# Nanobody design against an Rhs protein

The target is the type IV secretion protein Rhs from Xanthomonadaceae, possibly a single domain of it.

Target sequence: MLATHAAMAGQTRCSSDGYGRTDCRNSDGTTTRARSDGYGNTTYRRSDGTSTRASADGYGNTYLRHSDGSVTRGRSDGYGNTTYRHSDGTTTRATTDAYGNTTYRHSDGSTRRCHTDAYGNTSCR

Starting nanobody, numbered sequentially along the chain: QVQLQESGGGLVQAGGSLRLSCAASGTIFGLYLMGWYRQAPGKERELVAGIYSGGGTVYADSVKGRFTISRDNAKNTVYLQMNSLKPEDTAVYYCAVLFQLGSGDVVPLRYWGQGTQVTVSS

Every structure and effect described here is a computational prediction, with no binding measurements behind it.

## 1. F29I and G104P

In the nanobody's CDR1, F29 rests against target G40 and A56, while G104 in CDR3 only grazes target A6, A7 and R112. The variant underperforms badly in silico, and the starting design remains the current lead. No reliable complex emerges, so lost aromatic surface and a stiffened loop are both only suspects.

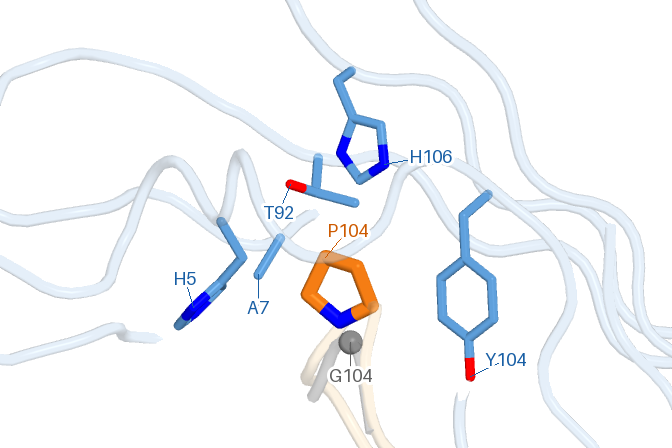
G104P near target H5, A7 and Y104, with the old side chain gray, the new one orange and target residues blue. The close-ups each come from a single predicted structure, whose polar contacts are dashed; the text goes by what most predictions agree on, which may be fewer bonds.

## 2. L98T and Y111I

Both sit in CDR3, where L98 brushes target D117 and G120, and Y111 lies against target Y19 and G20 while hydrogen-bonding to S36. The pair is far inferior by the score and is dropped. Its placement is uncertain, but isoleucine cannot replace the tyrosine's hydrogen bond, which may contribute.

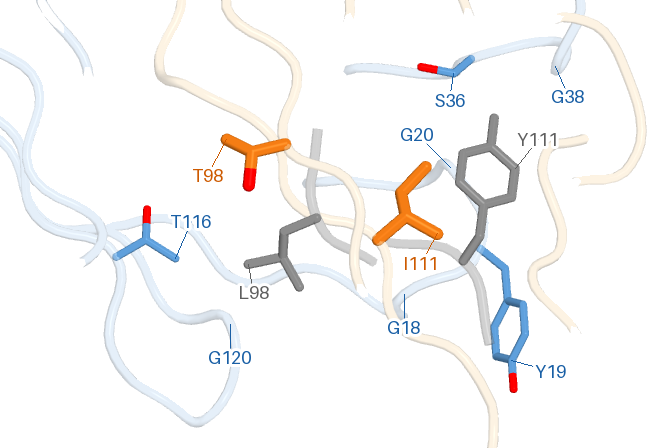
Y111I and L98T with target Y19, G20, S36 and G120.

## 3. Y32T and G54Y

CDR1's Y32 contacts target G100 and T116 and hydrogen-bonds to both backbones; CDR2's G54 skims target D97 and A98. The modelled interaction gets much weaker, so neither is kept. There is no dependable pose to inspect, though threonine is probably too short to reach those backbones.

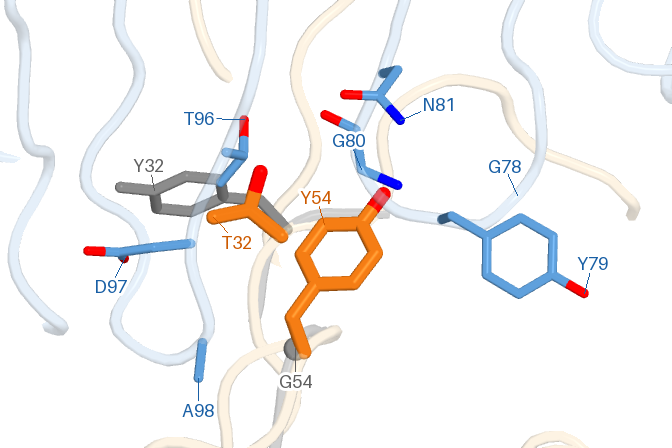
G54Y and Y32T laid onto the earlier pose, near target Y79, T96 and A98.

## 4. Y52N and G102E

Y52 in CDR2 covers target Y99 and G100 and hydrogen-bonds to H115 and the T116 backbone. CDR3's G102 lightly meets target Y84 and Y104. These substitutions are expected to reduce affinity sharply and are discarded. The model cannot settle on a complex, perhaps because asparagine offers neither the ring's surface nor its reach.

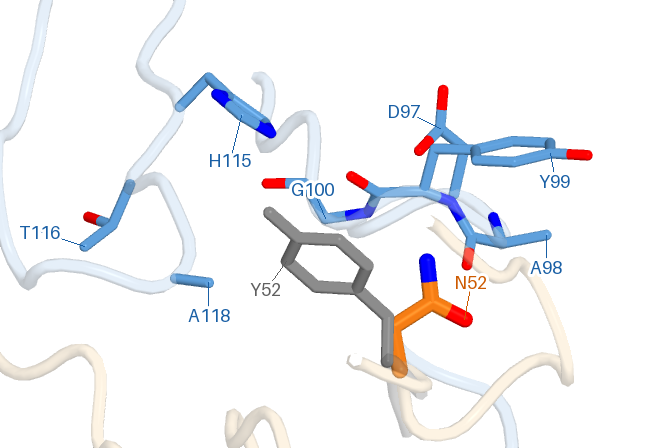
Y52N laid onto the earlier pose, beside target Y99, G100, H115 and T116.

## 5. P108S and L109I

In CDR3, P108 sits against target C14, T116 and G120, with a backbone hydrogen bond to T22, and L109 touches target S36 and T42. This variant outperforms in silico and becomes the current lead.

S108 makes only glancing contacts, I109 meets target A34, and nanobody L101 gains target T42. Removing the proline may let the loop settle differently across the target's strands, although the contacts do not clearly explain the gain.

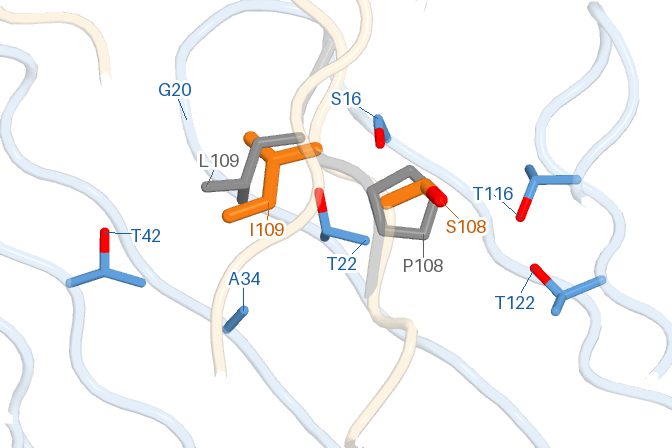
P108S and L109I among target S16, T22, A34 and T42.

## 6. G55Y and D105Y

CDR2's G55 scarcely reaches target A98, and CDR3's D105 forms a salt bridge with target R46. By the score the variant is much inferior, and the current lead stands. Y55 adds nothing, while Y105 trades the bridge for target M1, M8 and R112. Nanobody Q100 also loses its hydrogen bond to target T116, suggesting that the extra bulk disturbs the loop.

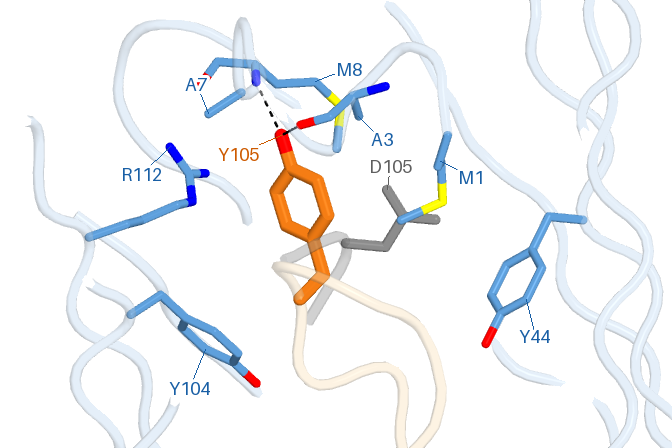
D105Y with target M1, M8 and R112.

## 7. Y32H and G102P

Nanobody Y32 bonds to the backbones of target G100 and T116, and the backbone of G102 now bonds to target Y84. The modelled interaction gets weaker, and the pair is set aside. H32 keeps only the T116 bond, plausibly because it is shorter. P102 touches target Y84 without a hydrogen bond, and nanobody Y52 loses its bond to target H115.

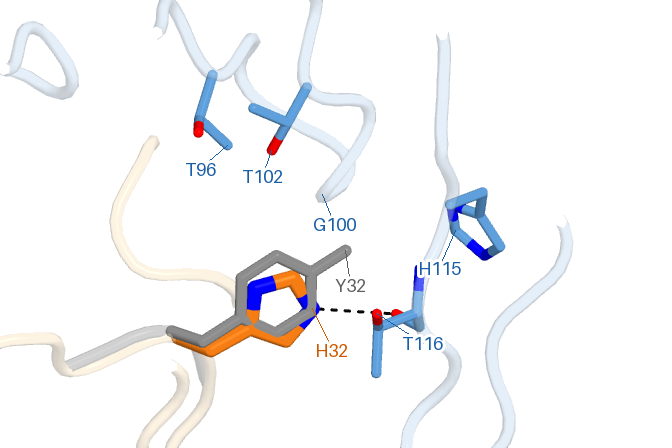
Y32H beside target G100 and T116.

## 8. T27P and Y111V

CDR1's T27 lies against target Y39, G40 and A56, while Y111 engages target Y19, G20 and S36. The variant underperforms in silico and is not retained. P27 preserves the threonine's contacts, but V111 has no lasting partner. As with isoleucine, losing the ring and hydroxyl is the likelier cost.

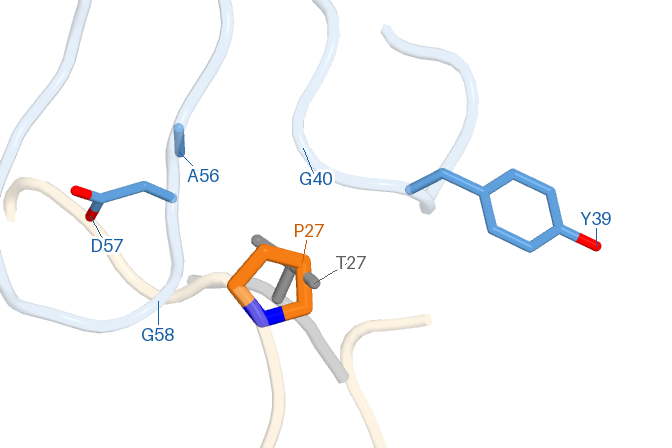
T27P against target Y39, G40 and A56.

## 9. Y52N and T57W

Y52 spans target Y99, G100, H115 and T116, whereas its CDR2 neighbor T57 just brushes target Y99. A large drop in affinity is predicted, leaving the current lead in place. Again no credible pose appears. Two such results with Y52N suggest the tyrosine matters, though neither isolates it.

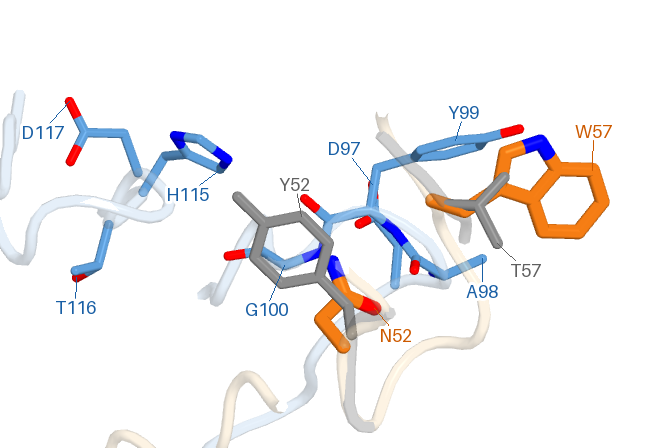
Y52N and T57W laid onto the earlier pose, near target Y99, G100 and H115.

## 10. Y32F and G102P

Nanobody Y32 hydrogen-bonds to target G100 and T116, and G102 to target Y84. This combination is far inferior by the score and is rejected. F32 touches target T96, G100 and T116 but bonds to none, while P102 meets target T62, L64 and Y84.

Only position 32 differs from variant 7, so phenylalanine fares worse than histidine here. The ring apparently needs a polar group to engage the exposed backbone.

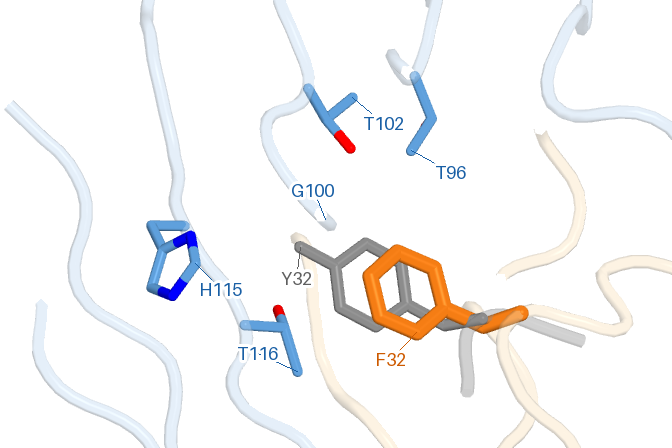
Y32F with target T96, G100 and T116.

## 11. G102V and R110P

In CDR3, G102 bonds to target Y84. R110 lies against target Y119, bonds to the A118 backbone and uses its own backbone to bond to target S16. The modelled interaction weakens greatly, so both are dropped. V102 and P110 merely touch target Y84 and S16, respectively. Proline lacks both a backbone NH and arginine's reach, which probably loosens this end of the loop.

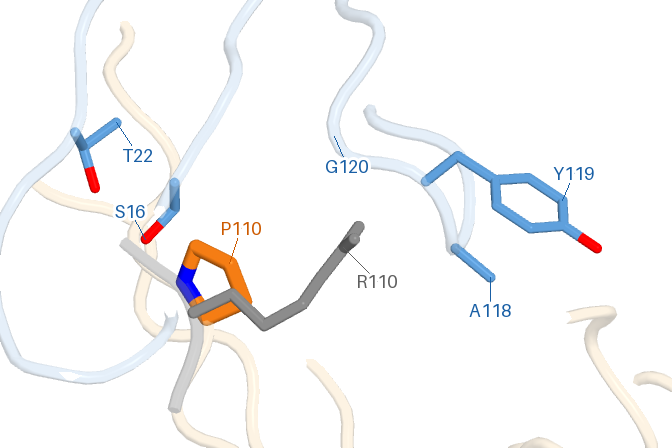
R110P near target S16, A118 and Y119.

## 12. D105Y and I109R

Nanobody D105 pairs with target R46, and I109 touches target A34. The substitutions are expected to reduce affinity and are not carried forward. The pose shifts, with Y105 meeting target L2 and R109 bonding to the backbones of target Y19 and S36. Nanobody Q1 and V2 lose their bonds to target G38. A long, charged residue may fit poorly where isoleucine sat.

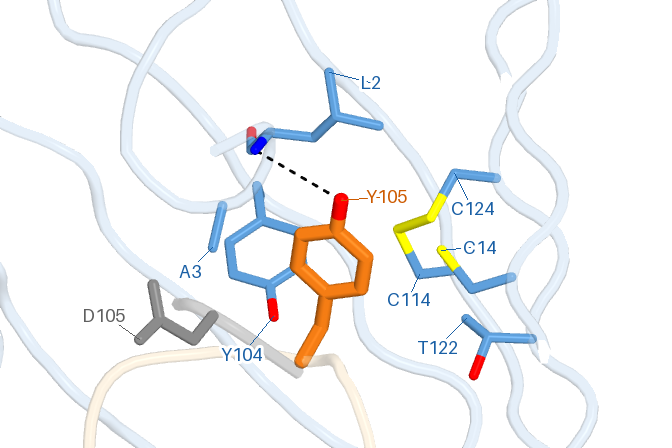
D105Y near target L2 and A3, with the old binder laid onto the new pose.

## 13. S103V and D105R

CDR3's S103 touches target Y84, and D105 holds its salt bridge to target R46. The variant is superior by the score and takes over as the current lead.

V103 extends its contacts to target H5 and H86. R105 finds a new salt bridge with target D28, bonds to the A9 backbone and lies along M8 and N26. The R46 bridge is therefore replaceable, perhaps because arginine, unlike tyrosine, supplies another charge pair. Either substitution could account for the gain.

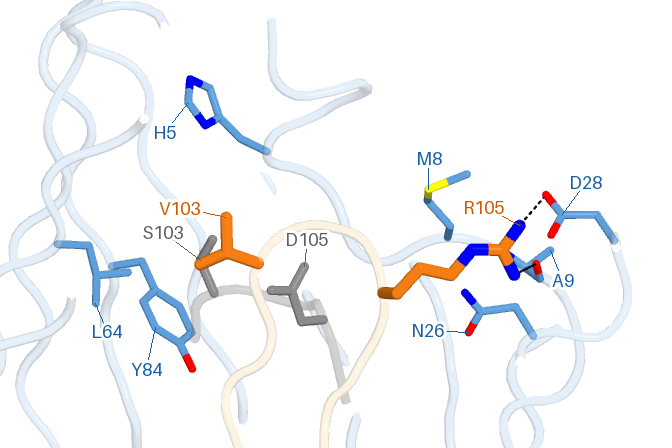
D105R and S103V with target H5, M8, A9, D28 and Y84.

## 14. V107L and R110Y

CDR3's V107 sits on target T32 and Y44, and R110 engages target S16, A118 and Y119. In silico the pair underperforms by a wide margin and is discarded. L107 adds target C24, and Y110 bonds to the backbones of target A118, Y119 and G120. However, the S16 bond disappears, the pose moves and nanobody F29 loses several contacts, so the local gains may cost the overall fit.

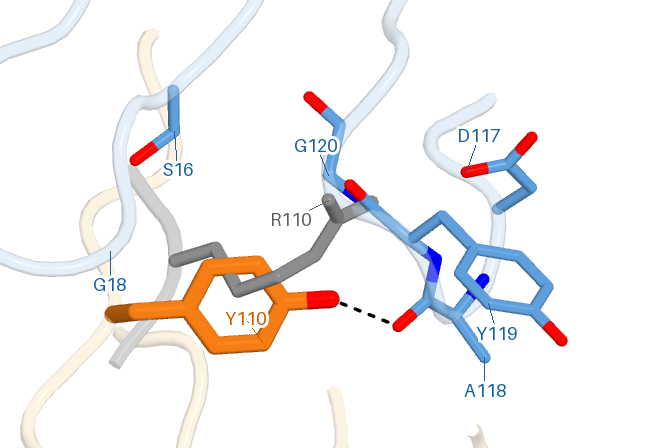
R110Y beside target A118, Y119 and G120.

## 15. G56P and I109M

CDR2's G56 shares a backbone hydrogen bond with target A98, and I109 now nestles among target T22, A34 and Y44. Predicted affinity falls steeply, and the current lead is unchanged. No trustworthy pose results. Proline may distort the CDR2 turn, and methionine may fit less snugly than branched isoleucine.

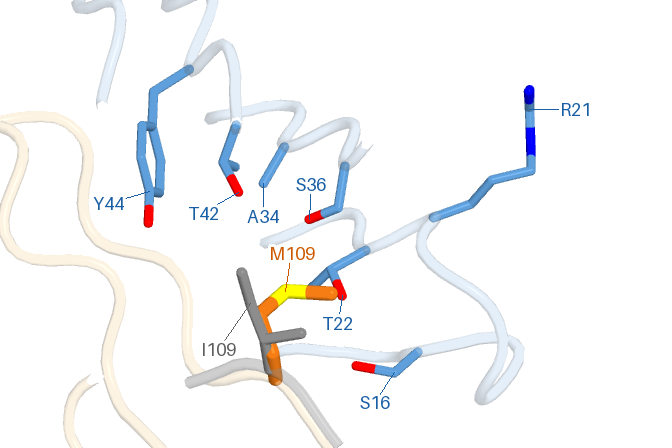
I109M laid onto the earlier pose, among target T22, A34 and Y44.

## 16. L101R and G102P

In CDR3, L101 contacts target Y44, L64 and Y84, and G102 bonds to target Y84. The modelled interaction gets stronger, and both substitutions are kept.

R101 hydrogen-bonds to target Y44, while P102 tucks against target A3, Y84 and Y104. In CDR1, I28 gains target G60 and G78, and G30 bonds to target S76. Proline may brace the loop, and its earlier poor showings could reflect the accompanying Y32 substitutions or the different CDR3 sequence.

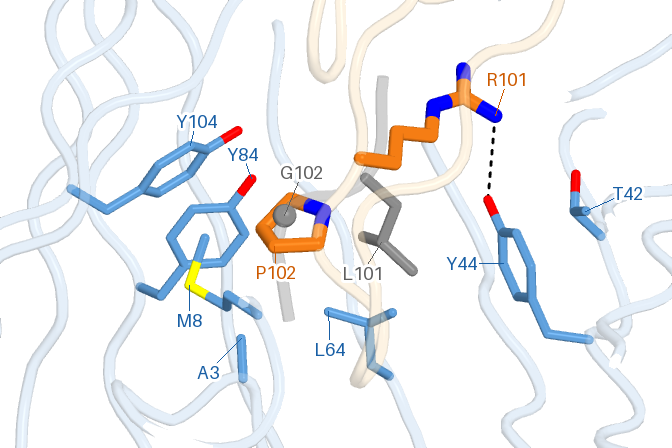
G102P and L101R with target A3, Y44, Y84 and Y104.

## What the target favors

Variant 16 is the best design, with a confidently predicted interface, and it far outperforms the start in silico. It carries L101R, G102P, S103V, D105R, P108S and L109I, all in CDR3.

Final sequence: QVQLQESGGGLVQAGGSLRLSCAASGTIFGLYLMGWYRQAPGKERELVAGIYSGGGTVYADSVKGRFTISRDNAKNTVYLQMNSLKPEDTAVYYCAVLFQRPVGRVVSIRYWGQGTQVTVSS

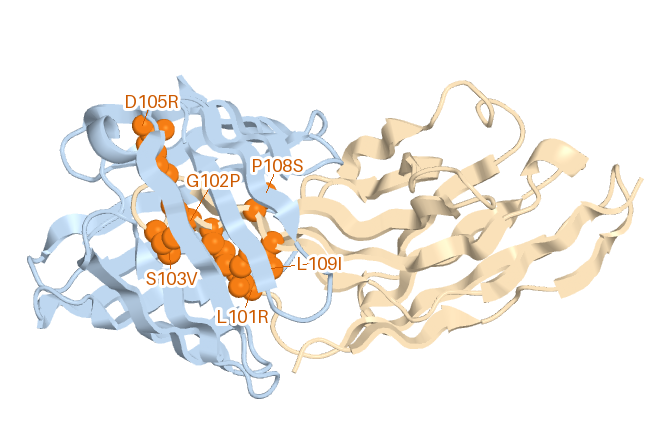
The final complex, with the target pale blue, the nanobody pale orange and the changed side chains as orange spheres.

The predictions favor keeping three nanobody tyrosines: Y32 for the backbones of target G100 and T116, Y52 for target Y99 and G100, and Y111 for target Y19, G20 and S36. Within CDR3, they favor compact hydrophobic residues at 102, 103, 107 and 109 against the target's tyrosines and threonines, with a small serine at 108. Arginine suits 101, 105 and 110, reaching target Y44, D28 and the A118 backbone, respectively.

The modelled results argue against shrinking those tyrosines, removing the hydrogen-bonding group at 32, putting tyrosine at 105, lengthening 107 or 109, replacing R110, or adding bulk to CDR2's glycines. Because substitutions came in pairs, these preferences are mostly inferred from combinations.